# Side-chain replacements in a minibinder against the toxin CcdB

This site on the bacterial toxin CcdB poses a mixed chemical problem. Nonpolar side chains on strands and loops lie beside charged residues, exposed backbone groups and a phenylalanine-rich C-terminus. A binder has to cover the greasy surface without burying polar groups that are left with no partner.

Target sequence: MGGGRGPALREVPAVLMRFDVHRVAGSDVTLALKVQSDFHDHLDTCVVVPLIPLARTKMKPALRLQPVFNVAGQPYMLATPALASVPVGDLGDRVGSLADQHSVIVDALDFLFQGF

Starting binder, 92 residues: SNDDPNADPDEKFVNKYSAAVPNRFAGKIKEFRAKFDAGEFTEEDLKKLERLIEKLKEIVDFLGGFPRLQRKFAAILAEAQALRAEVIAANS

This is the structural model for those sequences.
């Protein structure tokens, strides 16, 4: 018994890879960076950090705490203090990856929590 | 209008999901205060508290687009600064 719905509904979930960048439901401008390890089974939620377009923020980037990355040709600030756990259903299309920036991202997360 | 949508790019998302980090900082300040109240607060603890205060100042400065989260961190910063003042007064 495959359930009351067609097979396509059972294949909807997108693959979420660590350091993938996704659009976010309800936002035209802010993106979400997945920082949660792919190894852990998280049935309904994902740990992300918001990426805010640098051109639209009134904030100044902190070099270590809130680094700036290019995503699809535009600069975004990693809003590390706004780290969140979000339902997977609130993540939209993948728009890129920051996996090649892994050490900078991990350093920002380590710095946020240093001394705890 | 008073609210520029481009100046607060995803307040709904942040307000909904971003509670864990301020709670973690608040917990650390409570640990420092408990240590001070117990008479166990050291000069090394003061250096750590001062570094934490500088980090909180940076965070508050960067959260202008997220006023609810900014207010949470600003309250934590104020408690950290009050504790520092008490520590300094106790050592004079």
């Amino acid at each position: 018994m495959g359930g009351g719905r067609g097979p396509a509904l059972r294949e909807v979930p997108a693959v979420l890879m660590r350091f993938d960048v996704h659009r976010v439901a309800g936002s035209d401008v802010t993106l979400a960076l997945k920082v949660q390890s792919d190894f852990h089974d998280h049935l309904d939620t994902c740990v992300v950090v918001p990426l805010i377009p640098l051109a639209r923020t009134k904030m100044k980037p902190a070099l270590r705490l809130q680094p700036v990355f290019n995503v699809a040709g535009q600069p975004y600030m990693l809003a590390t203090p706004a780290l969140a756990s979000v339902p997977v259903g609130d993540l939209g299309d993948r728009v890129g990856s920051l996996a090649d920036q892994h050490s900078v991202i991990v350093d920002a997360l380590d710095f946020l929590f240093q001394g705890f | 209008s008073n609210d520029d949508p481009n100046a607060d790019p995803d307040e709904k998302f942040v307000n909904k999901y971003s509670a864990a980090v301020p709670n973690r900082f608040a917990g650390k300040i409570k640990e420092f205060r408990a240590k001070f109240d117990a008479g166990e607060f050291t000069e090394e603890d003061l250096k750590k508290l001062e570094r934490l205060i500088e980090k909180l100042k940076e965070i508050v400065d960067f959260l202008g687009g997220f006023p609810r989260l900014q207010r949470k961190f600003a309250a934590i910063l104020a408690e950290a600064q009050a504790l520092r003042a008490e520590v300094i007064a106790a050592n004079s």

All structures and outcomes here are model predictions, and none has been tested in an experiment. Each variant is made from, and compared with, the best so far, called the working design. CcdB residues are always marked as the target's, and all others belong to the binder.

## Design 1: S18I

S18I reduces predicted binding. S18, in the loop after helix 1, rests against target A82 and hydrogen bonds to its backbone. Isoleucine is larger and has no hydroxyl, so it plausibly fits poorly, although the model gives no reliable complex to inspect. The starting sequence remains the working design.

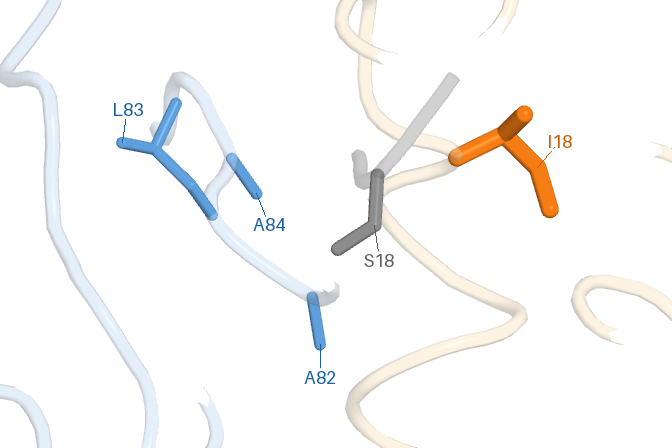
S18I near target A82, L83 and A84, with the old side chain in gray, the new one in orange and target residues in blue. These views use one predicted model apiece and draw its polar contacts as dashes; some don't hold up in repeat predictions, and the text doesn't count them.

## Design 2: D61E

With D61E, predicted binding is essentially unchanged. Either acid at this helix 3 position only grazes target M59, so the extra methylene seems to have little to act on. D61 stays.

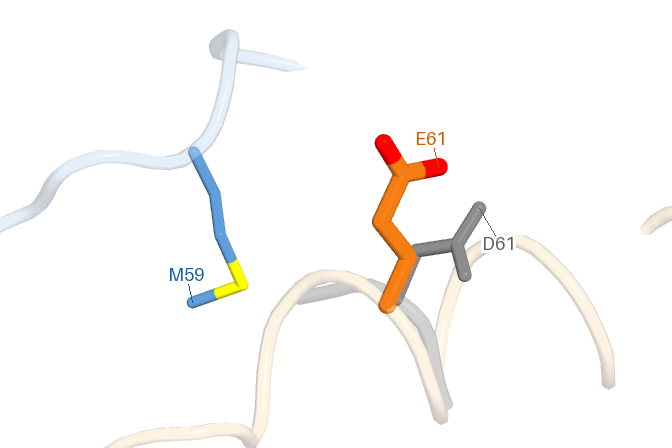
D61E beside target M59.

## Design 3: R24F

The R24F design is predicted to bind far better. On helix 2, both arginine and phenylalanine lie against target F113 and F116, but an uncharged ring probably suits this aromatic patch better and costs less to remove from water. Nearby, K48 gains contact with target F116 and R51 bonds to the backbone of target G115. I59 picks up target L112 as K55 loses it. R24F enters the working design.

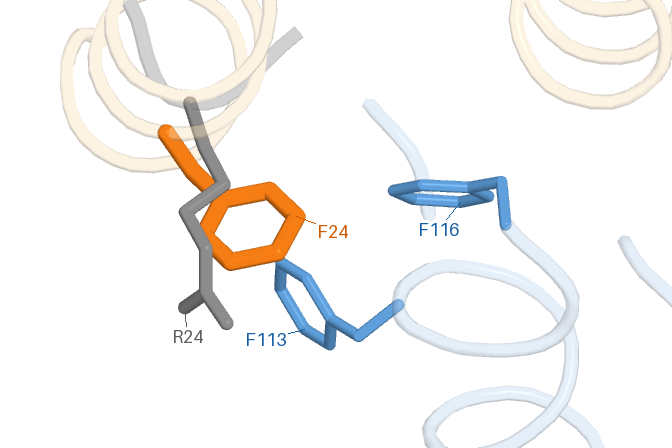
R24F with target F113 and F116.

## Design 4: Y17F

Y17F lowers predicted affinity. The helix 1 ring still covers target V86 and P87, but the hydrogen bond to target D90 disappears, along with a backbone pairing with target S85. Since the residues differ only by a hydroxyl, that group appears to be useful, and Y17 is retained.

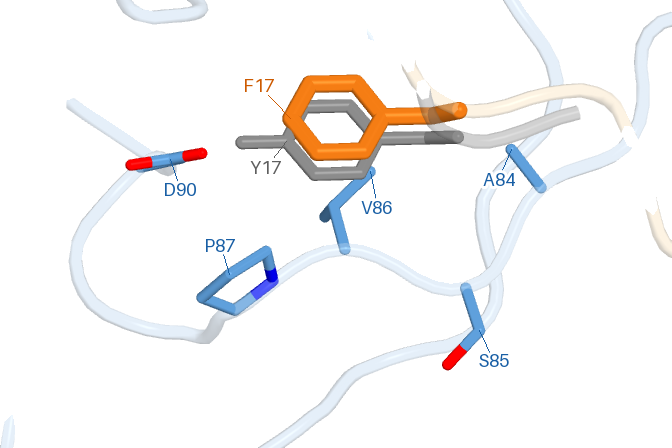
Y17F with target S85, V86, P87 and D90.

## Design 5: L69V

The calculation disfavors L69V. Leucine reaches from helix 4 to target A82, whereas valine makes no lasting contact with the target. It is probably too short to span the gap, and L69 stays.

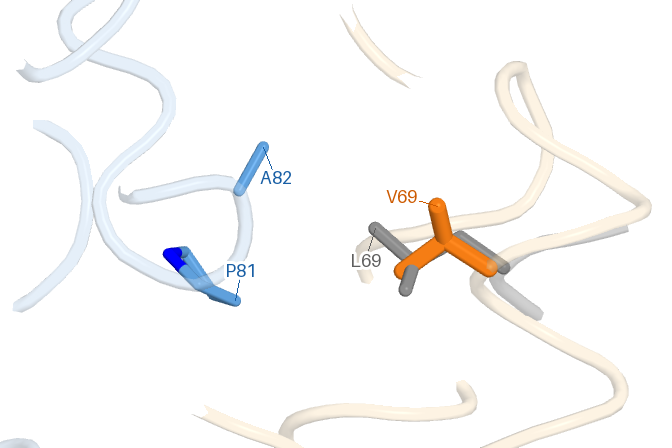
L69V near target P81 and A82.

## Design 6: K55I and I59W

Together, K55I and I59W make the design far less likely to bind, by the model. In the working design's helix 3, K55 bonds to the backbone of target F111 and touches target F116, while I59 fits against target P81 and L112. The variant has no dependable binding pose. Losing the lysine's hydrogen bond or crowding the site with tryptophan could each be responsible, and neither replacement is kept.

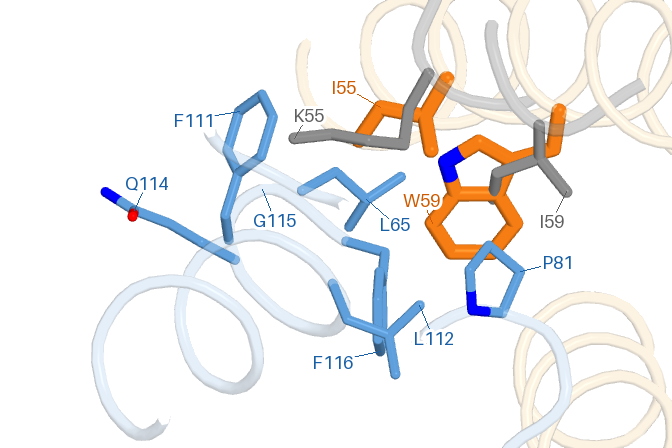
K55I and I59W among target P81, F111, L112 and F116.

## Design 7: Y17V

Predicted affinity is much lower with Y17V. Valine touches only target A84, giving up the tyrosine's contacts with target S85, V86, P87 and D90. V14's packing and S18's hydrogen bond at target A82 also go. The milder loss with Y17F suggests that the ring matters in addition to the hydroxyl. Y17 remains.

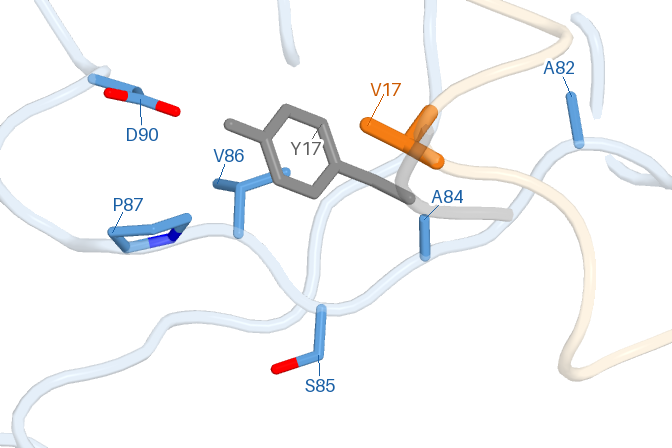
Y17V with target A82, A84, V86, P87 and D90.

## Design 8: V14F

V14F leaves predicted binding about the same. This helix 1 position trades target A82 for target T30 and P50, while F66 takes up contact with target A82. The exchange looks roughly even, and the working design keeps V14.

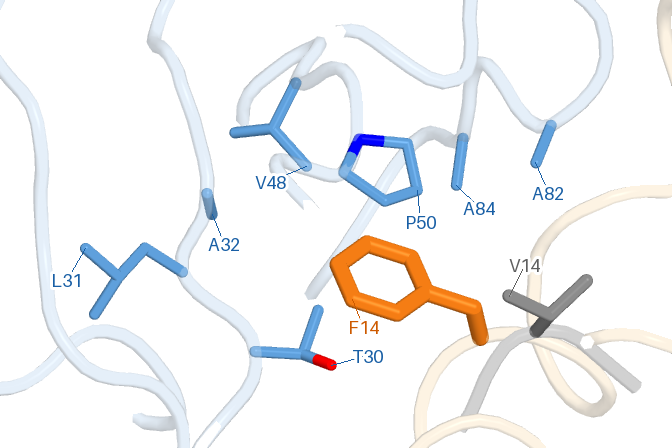
V14F near target T30, P50 and A82.

## Design 9: D10E and F62V

Pairing D10E with F62V greatly improves predicted binding. On helix 1, D10 hydrogen bonds to target S27 and T30, whereas the longer E10 lies against target I52 and forms a salt bridge with target R56. On helix 3, F62 touches target K60, A62, L65 and Q66, and valine keeps only the last of these.

The gain may come from the new charge pair, from less bulk against the target loop, or from both, since neither replacement is tested alone. Both are carried forward.

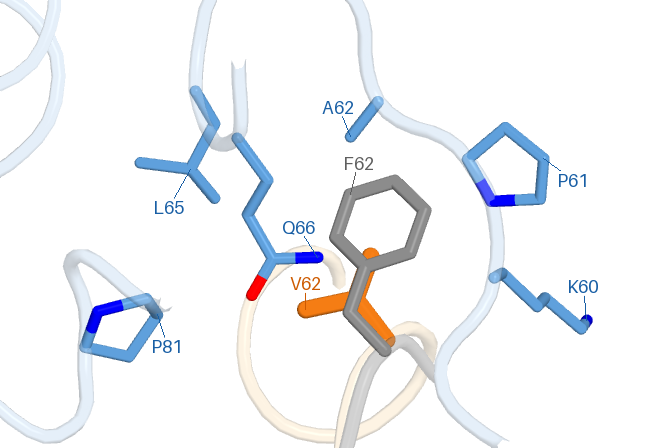
F62V with target K60, A62, L65 and Q66.

## Design 10: F13V and R51V

The design with F13V and R51V is predicted to bind worse. F13, on helix 1, nestles among target V24, P50, A84 and V86. Valine keeps target V24 but otherwise meets the more polar target S27 and T30. On helix 3, V51 still touches target G115 and F116 but loses arginine's hydrogen bond to the target backbone. Either loss could matter, and the pair is dropped.

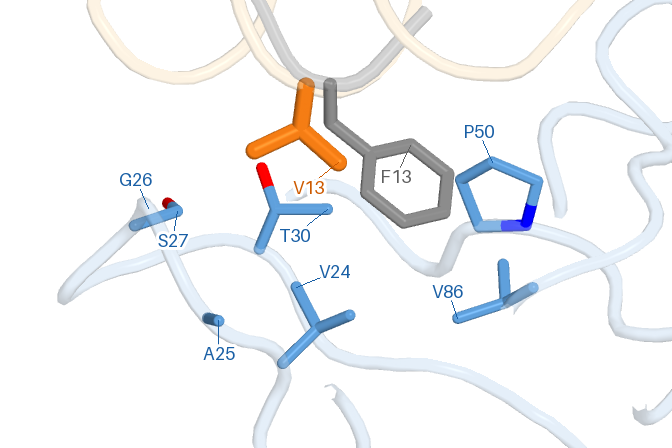
F13V among target V24, S27, T30, P50 and V86.

## Design 11: A20I

Predicted affinity holds level with A20I. Alanine on helix 2 scarcely reaches target L83, while isoleucine contacts target V47, L83, A84 and S85. The contacts do not explain why this added packing brings no gain. A20 stays.

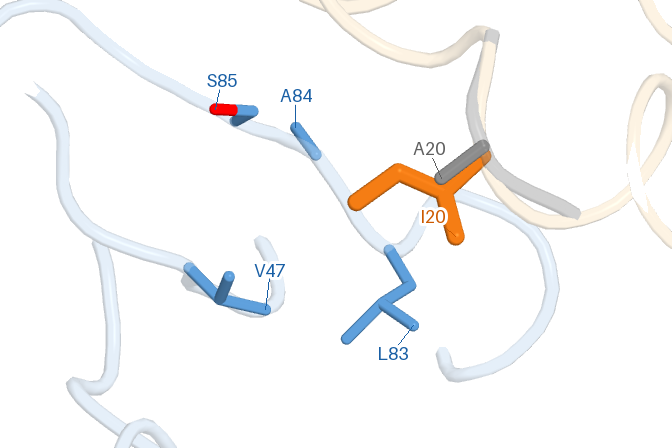
A20I with target V47, L83, A84 and S85.

## Design 12: D61S

D61S makes no clear difference to predicted binding. In the current working design, D61 forms a salt bridge with target K60, whereas serine merely brushes target M59. The bridge seems dispensable, perhaps because water competes well for both charges. The working design is unchanged.

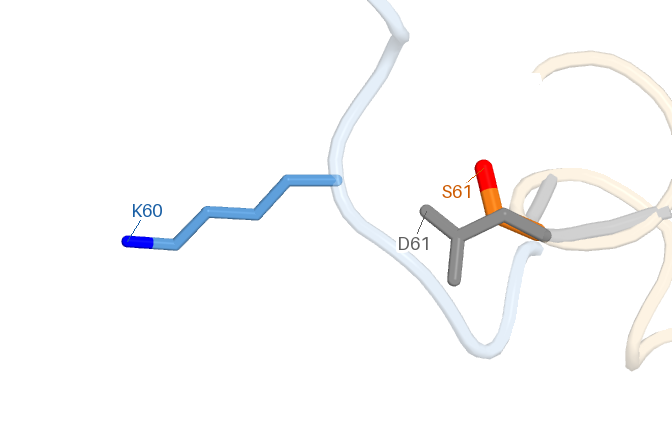
D61S beside target K60.

## Design 13: E58L

Predicted binding is improved by E58L. Glutamate on helix 3 already lies against target F111, and leucine keeps that contact while adding target L65. A hydrocarbon side chain probably suits these nonpolar neighbors better than a carboxylate does. Elsewhere, E10 gains target P53 and V62 pairs its backbone with that of target K60. E58L joins the working design.

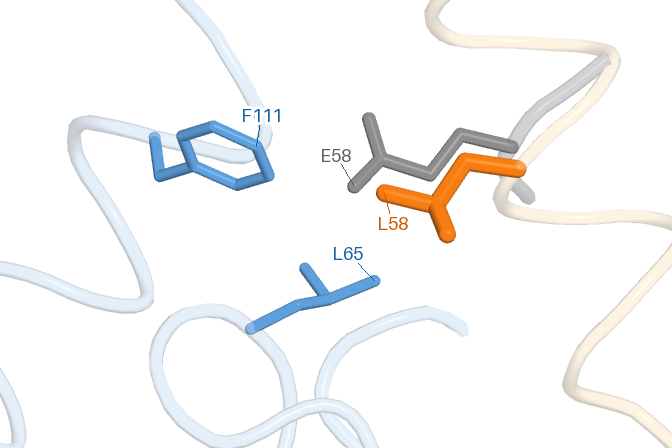
E58L with target L65 and F111.

## Design 14: P9E and F13W

The combination of P9E and F13W is disfavored by the calculation. On helix 1, E9 keeps proline's contact with target V29 and bonds to target S27. W13 retains the phenylalanine's partners, adding target V48 and a hydrogen bond to the backbone of target A82. However, E10 loses its salt bridge with target R56, and V14 loses target A82.

The larger ring may displace its neighbors, or removing proline may alter the start of the helix. Neither replacement is kept.

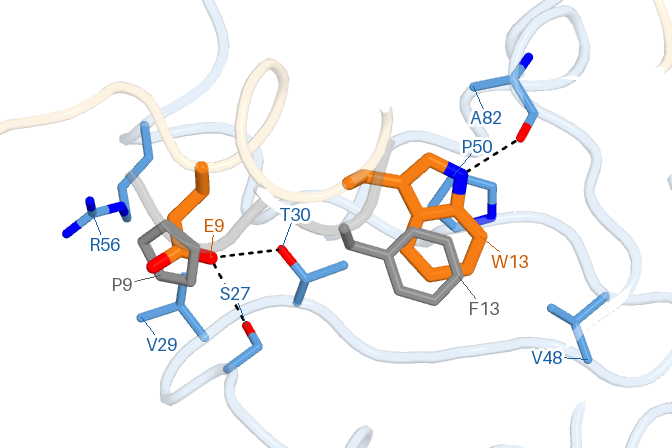
P9E and F13W with target S27, V29, V48, R56 and A82.

## Design 15: F66H

F66H gives lower predicted affinity. From the loop after helix 3, phenylalanine touches target I52 and M59, but histidine reaches only the methionine. G64 also loses its backbone bond to target M59. The smaller, more polar ring likely covers this patch less well, and F66 stays.

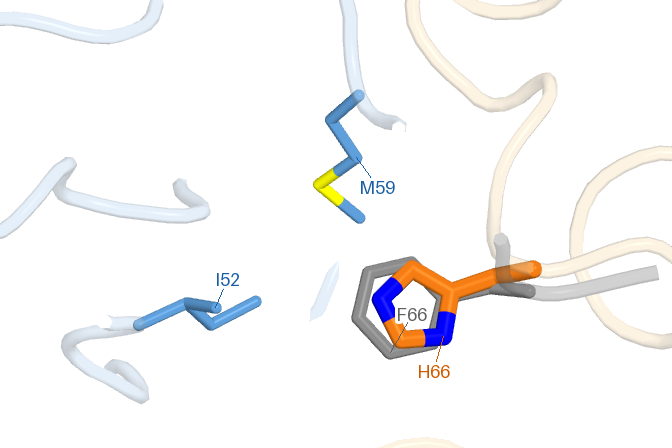
F66H beside target I52 and M59.

## Design 16: F13L and G65S

With F13L and G65S, binding is less likely by the model. Leucine keeps target V24 and P50 but loses target T30, A84 and V86. In the loop, G65 hardly meets target K58, whereas serine bonds to its backbone. Meanwhile, the D61 salt bridge and V62 backbone bond to target K60 disappear. Thinner packing at position 13 or a shifted loop could explain the result, and both replacements are set aside.

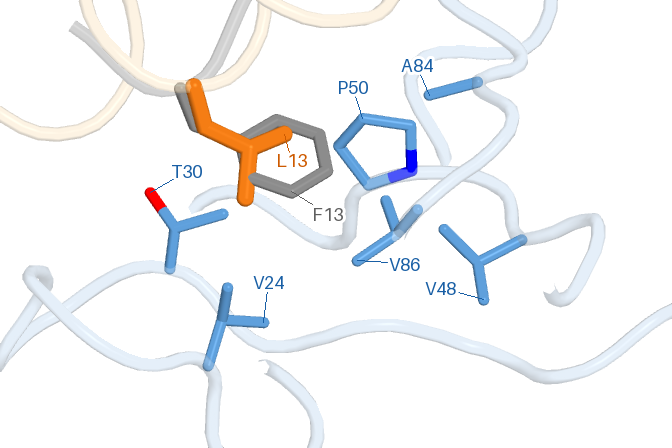
F13L among target V24, T30, P50, A84 and V86.

## Design 17: R51T

R51T leaves predicted affinity much as it is. Threonine exchanges arginine's bond to the backbone of target G115 for packing against target G115 and F116. Valine makes these same contacts in design 10, which points toward F13V as the cause of that loss without proving it. R51 is retained.

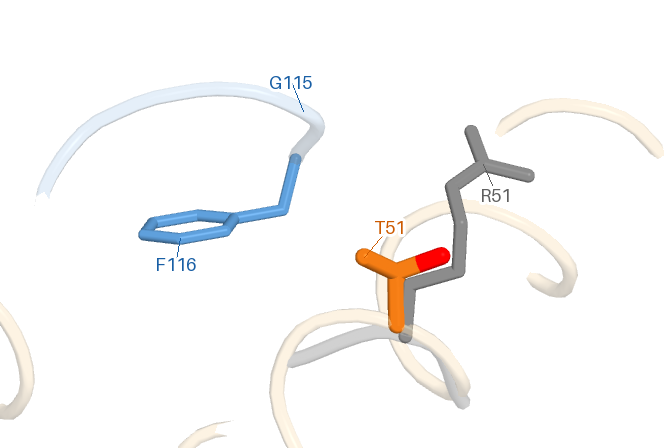
R51T with target G115 and F116.

## The final design

The best design of the series carries D10E, R24F, E58L and F62V. It is predicted to bind far better than the start, and its interface is modelled with confidence.

Final sequence: SNDDPNADPEEKFVNKYSAAVPNFFAGKIKEFRAKFDAGEFTEEDLKKLERLIEKLKLIVDVLGGFPRLQRKFAAILAEAQALRAEVIAANS

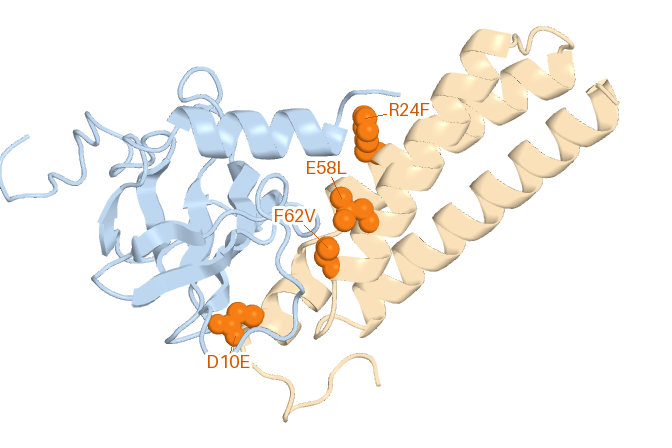
The whole final complex, with the target in pale blue, the binder in pale orange and the side chains that differ from the start as orange spheres.

## What CcdB wants from a binder

The predictions favor nonpolar cover for the target's C-terminal phenylalanines. The clearest cases are F24 against target F113 and F116, and L58 against target F111 and L65, each preferred to a charged residue. E10, which reaches target R56, and the compact V62 are favored as a pair.

Along the target's strands and neighboring loops, the model prefers both the ring and the hydroxyl of Y17, a small hydrogen-bonding residue at 18, a nonpolar ring at 66 and leucine's reach at 69. Keeping F13, K55 and I59 also looks advisable, though that evidence comes only from paired replacements.

The calculation argues against shortening positions 17 and 69, putting a bulky nonpolar residue at 18, or making 66 more polar. Positions 14, 20, 51 and 61 tolerate the single replacements tried, and additional contacts alone do not ensure higher predicted affinity.